# Redesigning a nanobody against a TIGR03067 domain-containing protein

The target is the TIGR03067 domain-containing protein from *Rhodopirellula maiorica*.

Target sequence: MSDVATGTEAVPTAAILGSWKATDTEDGTVWLFTENGKVKATPEPGLTGTFTHPQNDVLVIAWDDPEAGTITFDVRITENEMERRVISIDLGDGPLPADGPVTIMNRTGE

Starting nanobody, numbered sequentially along the chain: DVQLVESGGGLVQPGGSLRLSCAASESIESIEFMAWYRQGPGEQRELVAVITNSGRTHYADSVKGRFTISRDNAKNMVYLLMSNLRPEDTAVYYCNRIPPGPWGQGTQVTVSS

Computed backbone of the complex, before any changes:
Amino acid sequence: MSDVATGTEAVPTAAILGSWKATDTEDGTVWLFTENGKVKATPEPGLTGTFTHPQNDVLVIAWDDPEAGTITFDVRITENEMERRVISIDLGDGPLPADGPVTIMNRTGE
Amino acid sequence: DVQLVESGGGLVQPGGSLRLSCAASESIESIEFMAWYRQGPGEQRELVAVITNSGRTHYADSVKGRFTISRDNAKNMVYLLMSNLRPEDTAVYYCNRIPPGPWGQGTQVTVSS
């Protein structure tokens, strides 16, 4: 009985679901996280991908375009604000560590 | 809005060199990943090179050893030095952050014998 590996280990929390607008990249980028584990970024051109958000405040986004890579964030989520910091990016050769700043997204649809 | 303007492209013979520049309208000091992408005729845009704020780099296998990405945070510039150019390097080249923000117009590089 091991069909649970896909459903129990990476269940997204409700706190991340919905739409979030970046505040420090200026361009009005919106990220939409849905219950089926999909994420969509809607600048032109938009990106689609999958995400996991385990309970240890780590967000992993695997963009469908392999040239955008798999990005791991440290996140802190409140009701209407998400703090995120890039921990690493994997472009196919293993993780490239990052030490970038904390950035902020605000939930949209006030 | 942060705008990125690419320049430095042109027509070059195989084996030649070009240096591309990317000028940002605002400070890039807080941007962890700056990158160059390219899109050849009829192809999808592909990642070419990445540089972190601390200067770590990553290159696509097709350009490794021939291209060098660098950044100058004081000037808000990112560069791509391309050496030993091949016809396969013909593309429009774009810079961006990762994950990408809005794309600029790019700069055309044409390598023609």

Everything said here about binding, structures and outcomes alike, comes from computed structure predictions and not from measurement.

## 1. Pro99 to Phe

The first design carried one mutation in CDR3, the binder's third loop: Pro99 to Phe. By the score it was level with the starting nanobody, so the predicted effect was neutral and the baseline stayed as it was. Neither version was placed on the target with any confidence, so no contact can be compared. Phe brought a large aromatic ring where Pro had been compact, but the models do not show what that ring would have met.

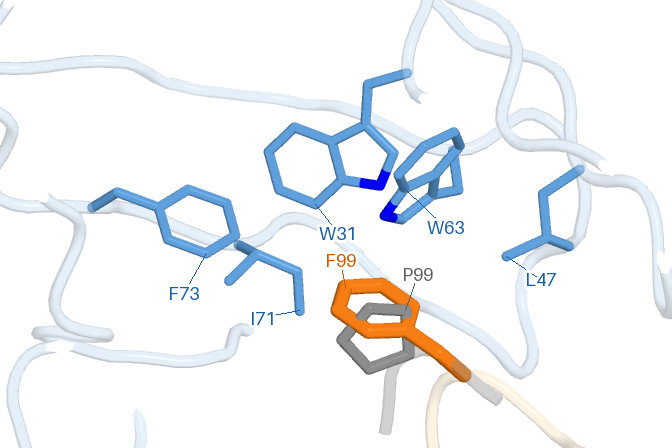
Pro99 to Phe, with the old side chain in gray, the new one in orange and target residues Trp31, Leu47, Trp63, Ile71 and Phe73 in blue. Each close-up shows one of several predicted models, with close polar atoms joined by dashes; a bond that most other predictions lack is treated as absent in the text.

## 2. Glu32 to Arg with Gly101 to Lys

This design paired Glu32 to Arg in CDR1 with Gly101 to Lys in CDR3. It was inferior by the score, and the baseline was kept. The pair replaced an acidic residue and a glycine with two basic ones, a large change in the binder's charge. Again neither position had a trustworthy placement before or after, so the contacts do not explain the result, and the two mutations cannot be separated.

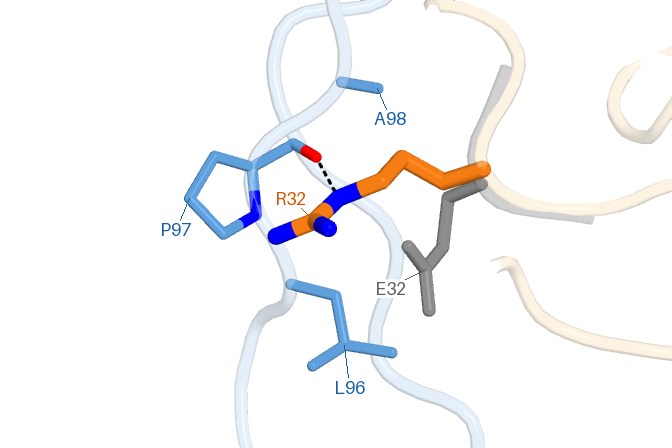
Glu32 to Arg, with the old binder laid onto the new pose, near target residues Leu96, Pro97 and Ala98.

## 3. Pro100 to Tyr

The mutation was Pro100 to Tyr, in CDR3. The predicted effect was positive, and this design became the new baseline. Pro100 had no reliable placement, whereas Tyr100 was modelled against the target's Pro45 and Leu47, with a hydrogen bond to Asp65. A likely reason is that Tyr combines an aromatic ring, suited to nonpolar neighbors, with a hydroxyl that can pair with an acidic side chain.

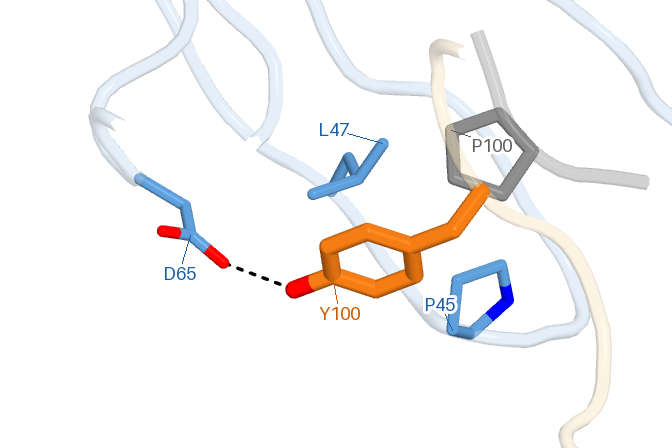
Pro100 to Tyr, beside target residues Pro45, Leu47 and Asp65.

## 4. Thr52 to Ser

In CDR2, Thr52 was changed to Ser. The design was inferior by the score and was not carried forward. Thr52 had rested against the target's Leu96, and Ser52 kept no lasting contact with the target. Ser lacks the methyl group of Thr, so the loss of nonpolar surface beside a leucine may account for the drop.

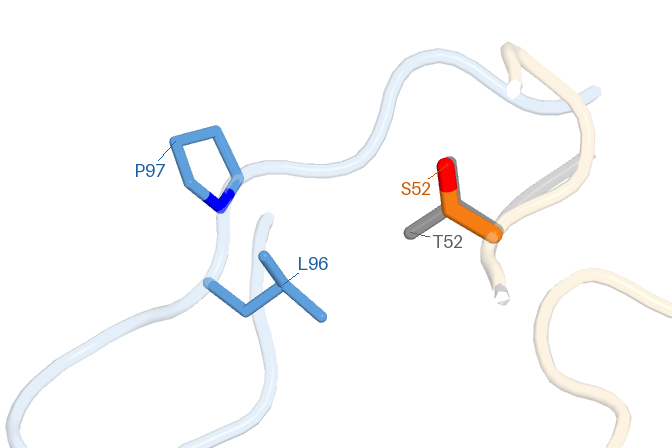
Thr52 to Ser, beside target residues Leu96 and Pro97.

## 5. Ser30 to Asn

Ser30 to Asn, in CDR1, left the score about where it was, and the baseline did not change. Ser30 had formed a hydrogen bond with the target's Asp24. Asn30 lost it, making only slight contact with Asp24, Pro101 and Thr103. The even result suggests that the hydrogen bond contributed little to the prediction, or that the new light contacts made up for it.

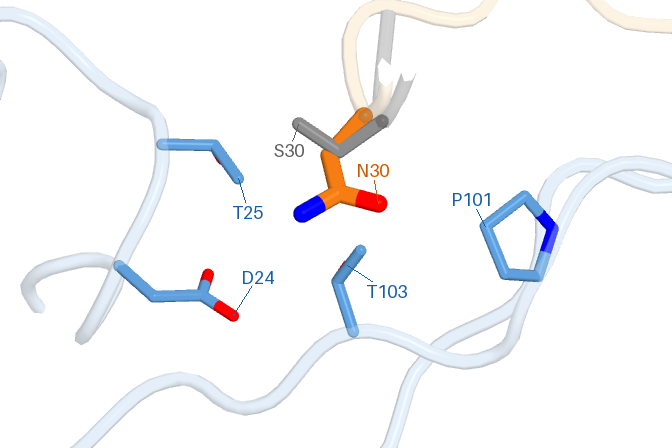
Ser30 to Asn, among target residues Asp24, Thr25, Pro101 and Thr103.

## 6. Pro99 to Tyr

Here Pro99 in CDR3 became Tyr, and the predicted effect was negative, so the baseline held. In that baseline, Pro99 sat against the target's Leu47 and Trp63. With Tyr99, the loop no longer had a dependable placement. Tyr is much bulkier than Pro, and the space next to Leu47 and Trp63 may not have accommodated it.

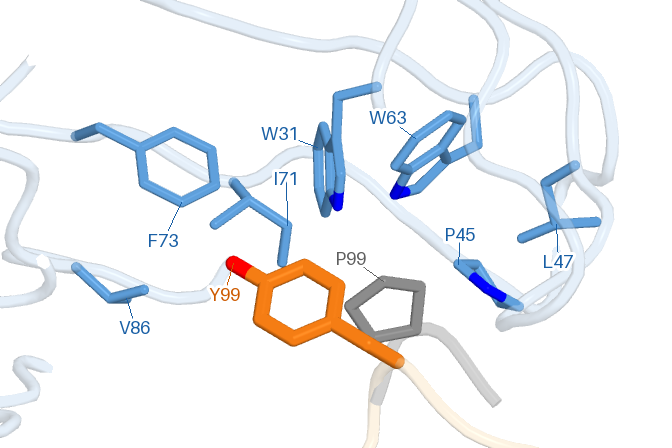
Pro99 to Tyr, among target residues Trp31, Pro45, Leu47, Trp63, Ile71, Phe73 and Val86.

## 7. Thr52 to Ser with Ile98 to Phe

Thr52 to Ser was tried again, now together with Ile98 to Phe in CDR3. This design was far inferior by the score and was set aside. Ile98 had been nestled against the target's Ala68 and Ile89, and Thr52 against Leu96; neither replacement was placed with confidence. Thr52 to Ser alone had cost less, which hints that the larger Phe98 fitted poorly, although the two may also have acted together.

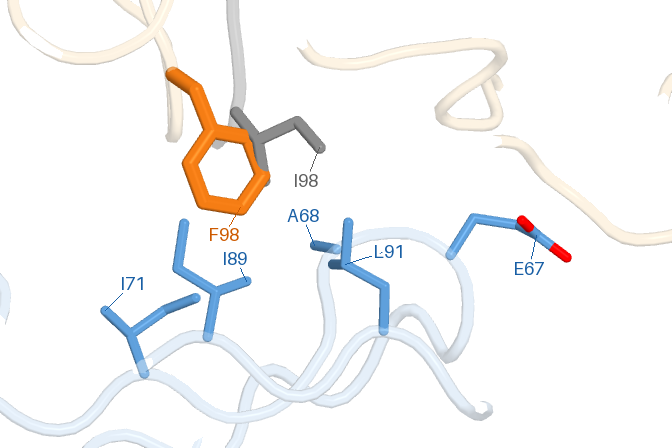
Ile98 to Phe, among target residues Glu67, Ala68, Ile71, Ile89 and Leu91.

## 8. Thr52 to Asp

Position 52 in CDR2 was changed once more, this time from Thr to Asp. The predicted effect was strongly negative, and the baseline remained. The contact between Thr52 and the target's Leu96 gave way to an uncertain placement. The plainest inference is that a negative charge is a poor partner for a leucine side chain.

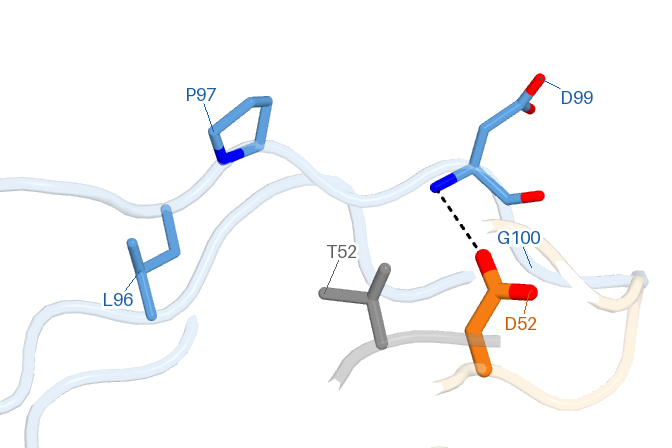
Thr52 to Asp, near target residues Leu96, Pro97, Asp99 and Gly100.

## 9. Phe33 to Tyr with Pro99 to Leu

This design joined Phe33 to Tyr in CDR1 and Pro99 to Leu in CDR3. It was inferior by the score, leaving the baseline in place. Phe33 had been surrounded by the target's Val86, Ile89 and Ala98, but Tyr33 kept no stable contact. Leu99 met Phe73 in place of Leu47 and Trp63. The whole binder was modelled in a different pose, so the contacts cannot show which mutation was responsible.

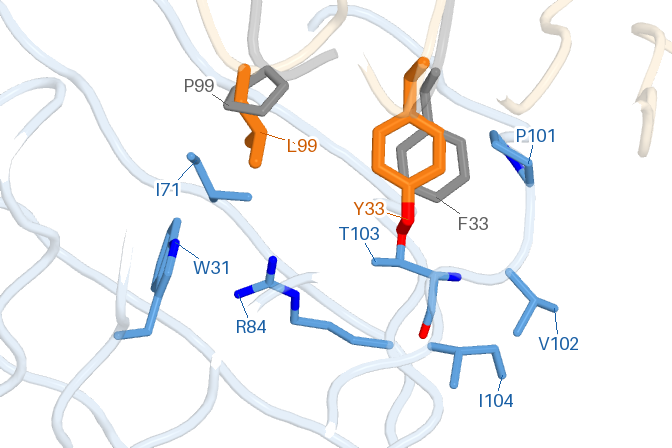
Phe33 to Tyr and Pro99 to Leu, with the old binder laid onto the new pose, near target residues Trp31, Ile71, Arg84, Pro101, Val102, Thr103 and Ile104.

## 10. Pro99 to Lys

Pro99 to Lys put a charged residue in CDR3. By the score the design was far inferior, and it was dropped. The baseline's Pro99 touched the target's Leu47 and Trp63, while Lys99 had no reliable position. A long, positively charged side chain probably gains little from such nonpolar neighbors.

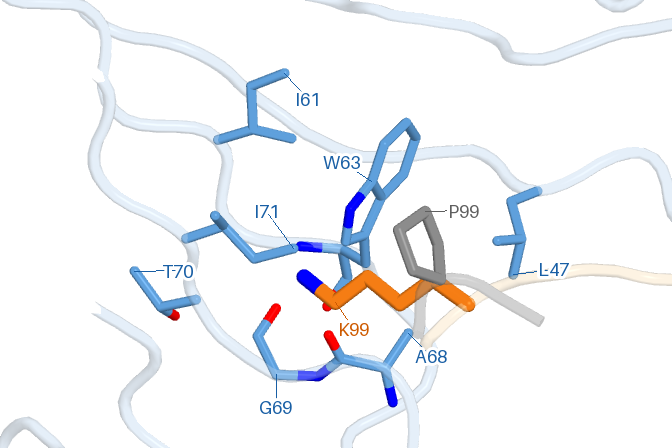
Pro99 to Lys, with the variant laid onto the earlier design's pose, near target residues Leu47, Ile61, Trp63, Ala68, Gly69, Thr70 and Ile71.

## 11. Val50 to Phe with Thr57 to Trp

Two CDR2 residues were enlarged together: Val50 to Phe and Thr57 to Trp. The predicted effect was strongly negative, so the baseline stood. Val50 had lain against the target's Leu91, and Thr57 had made only a marginal contact with Leu96. Neither aromatic replacement was confidently placed. Too much bulk is a reasonable suspicion, but the design does not reveal which residue caused the trouble.

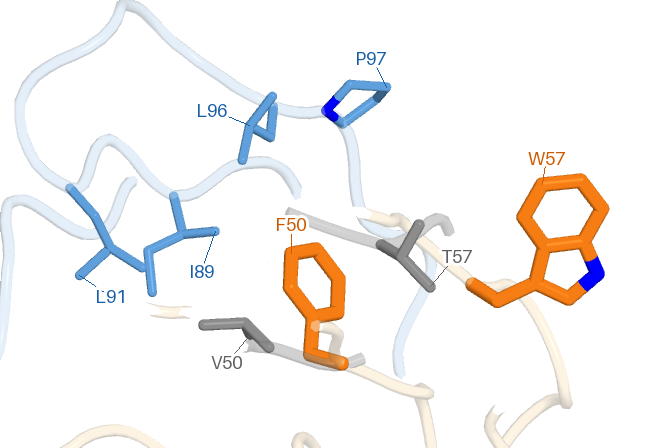
Val50 to Phe and Thr57 to Trp, near target residues Ile89, Leu91, Leu96 and Pro97.

## 12. Ser30 to Asn with Ser54 to Val

Ser30 to Asn returned, this time alongside Ser54 to Val in CDR2. The design was superior by the score and became the new baseline. Asn30 gave up the hydrogen bond to the target's Asp24 for a faint contact with Pro101. Val54 lay against Ala98 and Asp99, where Ser54 had only grazed Asp99. Glu32 of the binder also exchanged a hydrogen bond to the backbone of Gly100 for a packing contact with it. Since Ser30 to Asn alone had been neutral, the gain seems to depend on Val54, whose nonpolar side chain suits Ala98, though perhaps only in combination.

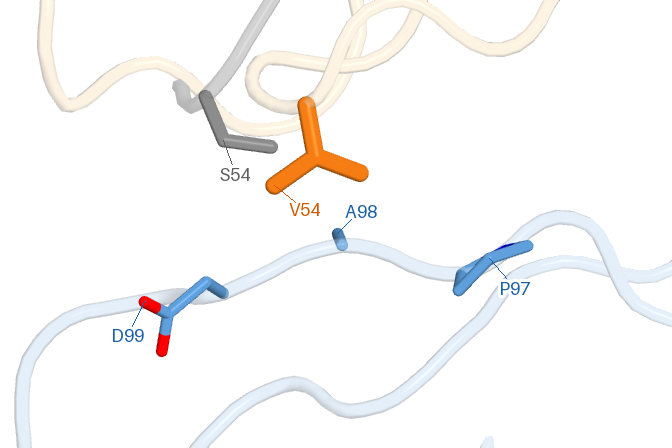
Ser54 to Val, beside target residues Pro97, Ala98 and Asp99.

## 13. Phe33 to Tyr with Val54 to Ala

Phe33 to Tyr in CDR1 was combined with Val54 to Ala in CDR2. This design was far inferior by the score and was not kept. Phe33 had touched the target's Ile71, Val86, Ser88, Ile89 and Ala98, and Val54 had covered Ala98 and Asp99; both replacements lacked a confident placement. One plausible cause is lost nonpolar contact, since Ala is smaller than Val and Tyr adds a polar hydroxyl, but the two effects cannot be told apart.

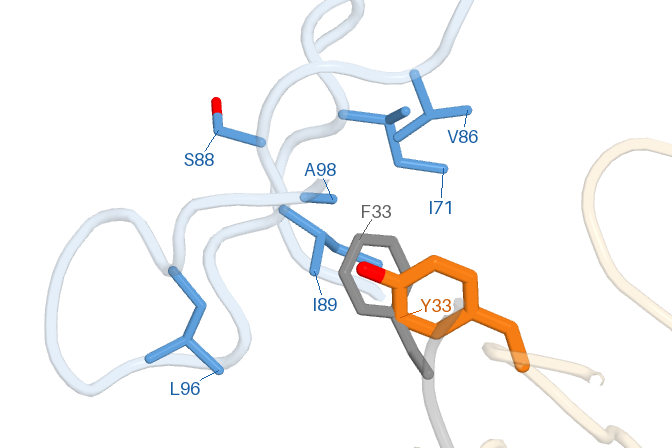
Phe33 to Tyr, among target residues Ile71, Val86, Ser88, Ile89, Leu96 and Ala98.

## 14. Val54 to Asn with His58 to Tyr

Two CDR2 mutations came together, Val54 to Asn and His58 to Tyr. The predicted effect was negative, and the baseline was retained. Asn54 lost the contact with the target's Ala98 and only brushed Asp99. Tyr58 kept both its contact with Leu91 and the hydrogen bond to Asp93, but no longer packed against Asp93. The binder's Glu32 also lost its contact with Gly100. Polar Asn may be a weaker match for Ala98 than Val, though His58 to Tyr could share the blame.

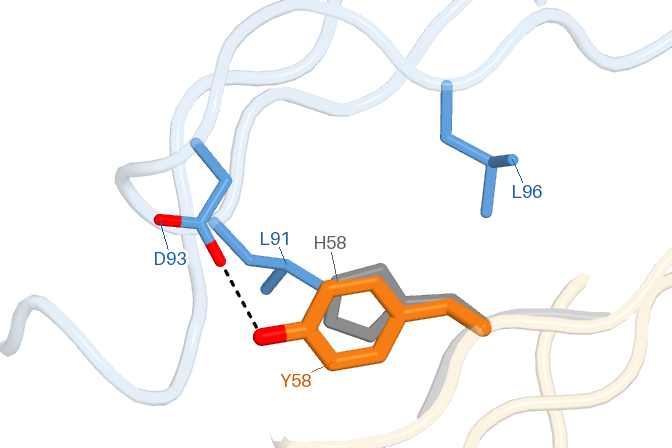
His58 to Tyr, with the old binder laid onto the new pose, near target residues Leu91, Asp93 and Leu96.

## 15. Thr52 to Ser with Arg56 to Gly

Thr52 to Ser appeared again in CDR2, now with Arg56 to Gly. By the score this design was superior, and it replaced the baseline. Ser52 kept its contact with the target's Leu96 and the side-chain hydrogen bond to the backbone of Pro97. Gly56 gave up Arg56's contact with Pro97. Elsewhere, the binder's Phe33 reached Leu96 and its Leu47 reached Glu67, while His58 no longer packed against Asp93. Because Thr52 to Ser alone had been inferior in an earlier baseline, removing the bulky, charged Arg56 may have helped, but this was not tested by itself.

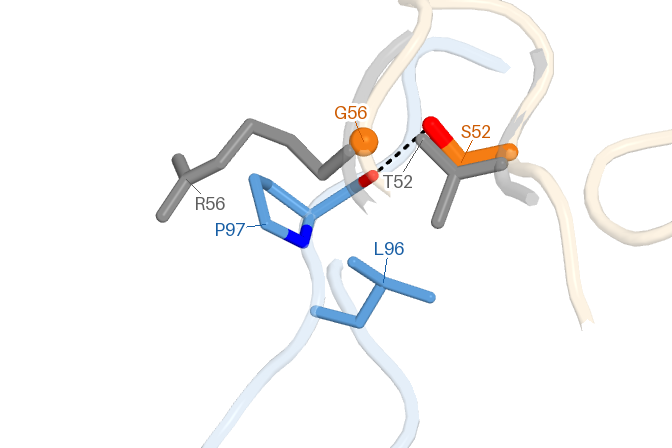
Thr52 to Ser and Arg56 to Gly, beside target residues Leu96 and Pro97.

## 16. Glu32 to Trp with Val50 to Leu

This design changed Glu32 to Trp in CDR1 and Val50 to Leu in CDR2. It was far inferior by the score, so the baseline was unchanged. Trp32 moved onto the target's Phe73, Arg84 and Val86, leaving Ala98 and Gly100. Leu50 touched Ile89 and Leu91 but not Leu96, which Phe33 and Ser52 also lost. A new salt bridge between the binder's Arg97 and the target's Asp27 did not offset this. The larger side chains may have disturbed the fit around Leu96, with neither singled out.

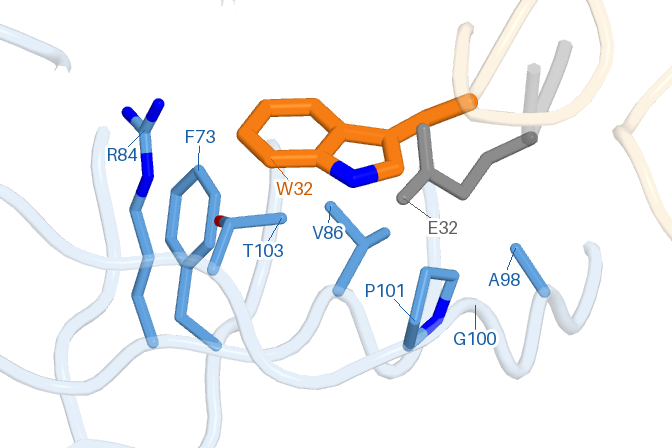
Glu32 to Trp, among target residues Phe73, Arg84, Val86, Ala98, Gly100, Pro101 and Thr103.

## 17. Asn53 to Ser

Asn53 in CDR2 was mutated to Ser. The predicted effect was negative, and the design went no further. Both side chains were modelled with a hydrogen bond to the backbone of the target's Asp99, so the listed contacts do not explain the decline.

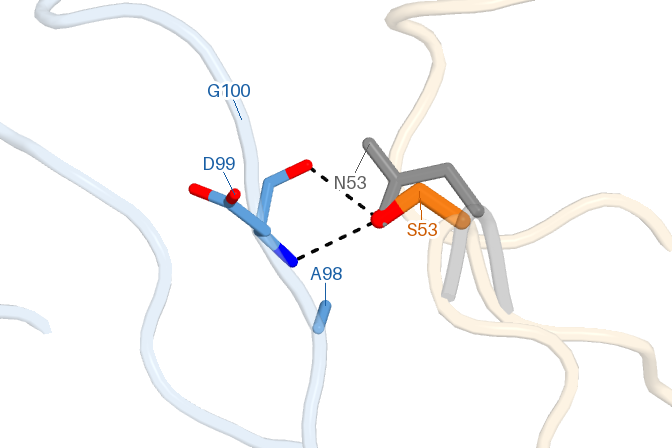
Asn53 to Ser, beside target residues Ala98, Asp99 and Gly100.

## 18. Phe33 to Ile with Tyr100 to Ile

Both aromatic residues, Phe33 in CDR1 and Tyr100 in CDR3, were changed to Ile. The design was far inferior by the score, and the baseline survived. Phe33 had met the target's Val86, Ser88, Ile89, Leu96 and Ala98; Tyr100 had met Pro45 and Leu47 and bonded to Asp65. Neither Ile was placed confidently. An Ile side chain cannot form a hydrogen bond, so the link to Asp65 could not be replaced, but the share owed to each mutation is unknown.

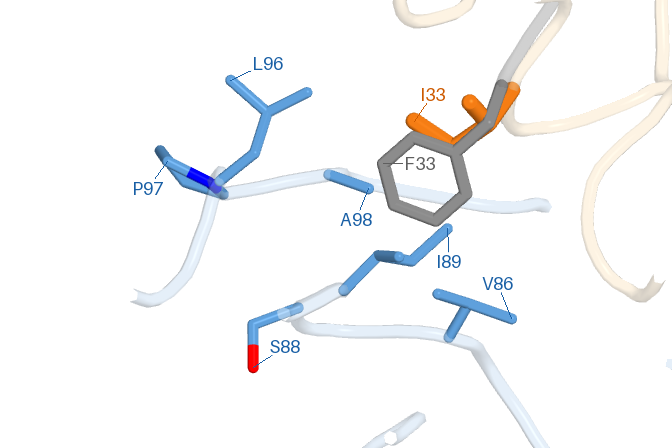
Phe33 to Ile, among target residues Val86, Ser88, Ile89, Leu96, Pro97 and Ala98.

## The best design

The best design was the one from the fifteenth trial, carrying Ser30 to Asn, Thr52 to Ser, Ser54 to Val, Arg56 to Gly and Pro100 to Tyr. It was far superior to the starting nanobody by the score, and its predicted interface was moderately confident.

Best design sequence: DVQLVESGGGLVQPGGSLRLSCAASESIENIEFMAWYRQGPGEQRELVAVISNVGGTHYADSVKGRFTISRDNAKNMVYLLMSNLRPEDTAVYYCNRIPYGPWGQGTQVTVSS

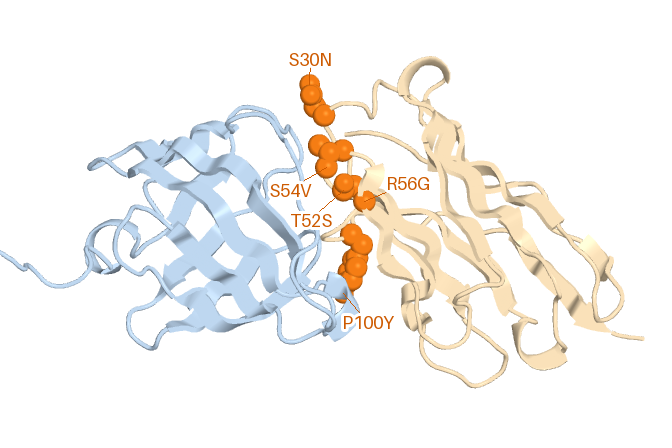
The whole complex, with the target in pale blue, the binder in pale orange and the side chains that differ from the start as orange spheres.

## What this target wants from a binder

The predictions favor a largely nonpolar binding surface, with a few hydrogen bonds at its edges. At position 33, they favor Phe against the target's Val86, Ile89, Leu96 and Ala98; Tyr and Ile fared worse, though always beside a second mutation. Ile98, against Ala68 and Ile89, and Val50, against Leu91 and Leu96, also appear best left alone, with the same caveat.

In CDR3, Tyr100 is the clearest single gain, joining nonpolar contact with a hydrogen bond to Asp65. Next to it, compact Pro99 is favored: Tyr and Lys each did worse alone, and Lys much worse.

In CDR2, a small side chain with a hydroxyl suits position 52, and Asp is strongly disfavored. Whether Ser or Thr is better there seems to depend on the surroundings, including position 56, where Gly arrived with a gain. Val54 is favored near Ala98, and Asn53 over Ser for reasons the contacts do not show. His58 bonds to Asp93, and its one replacement, made alongside another mutation, brought no gain.

What the predictions advise against is charge facing the leucines, and extra bulk at positions 50, 98 and 99. New polar contacts at the rim, such as a salt bridge to Asp27, did not make up for a disturbed nonpolar center.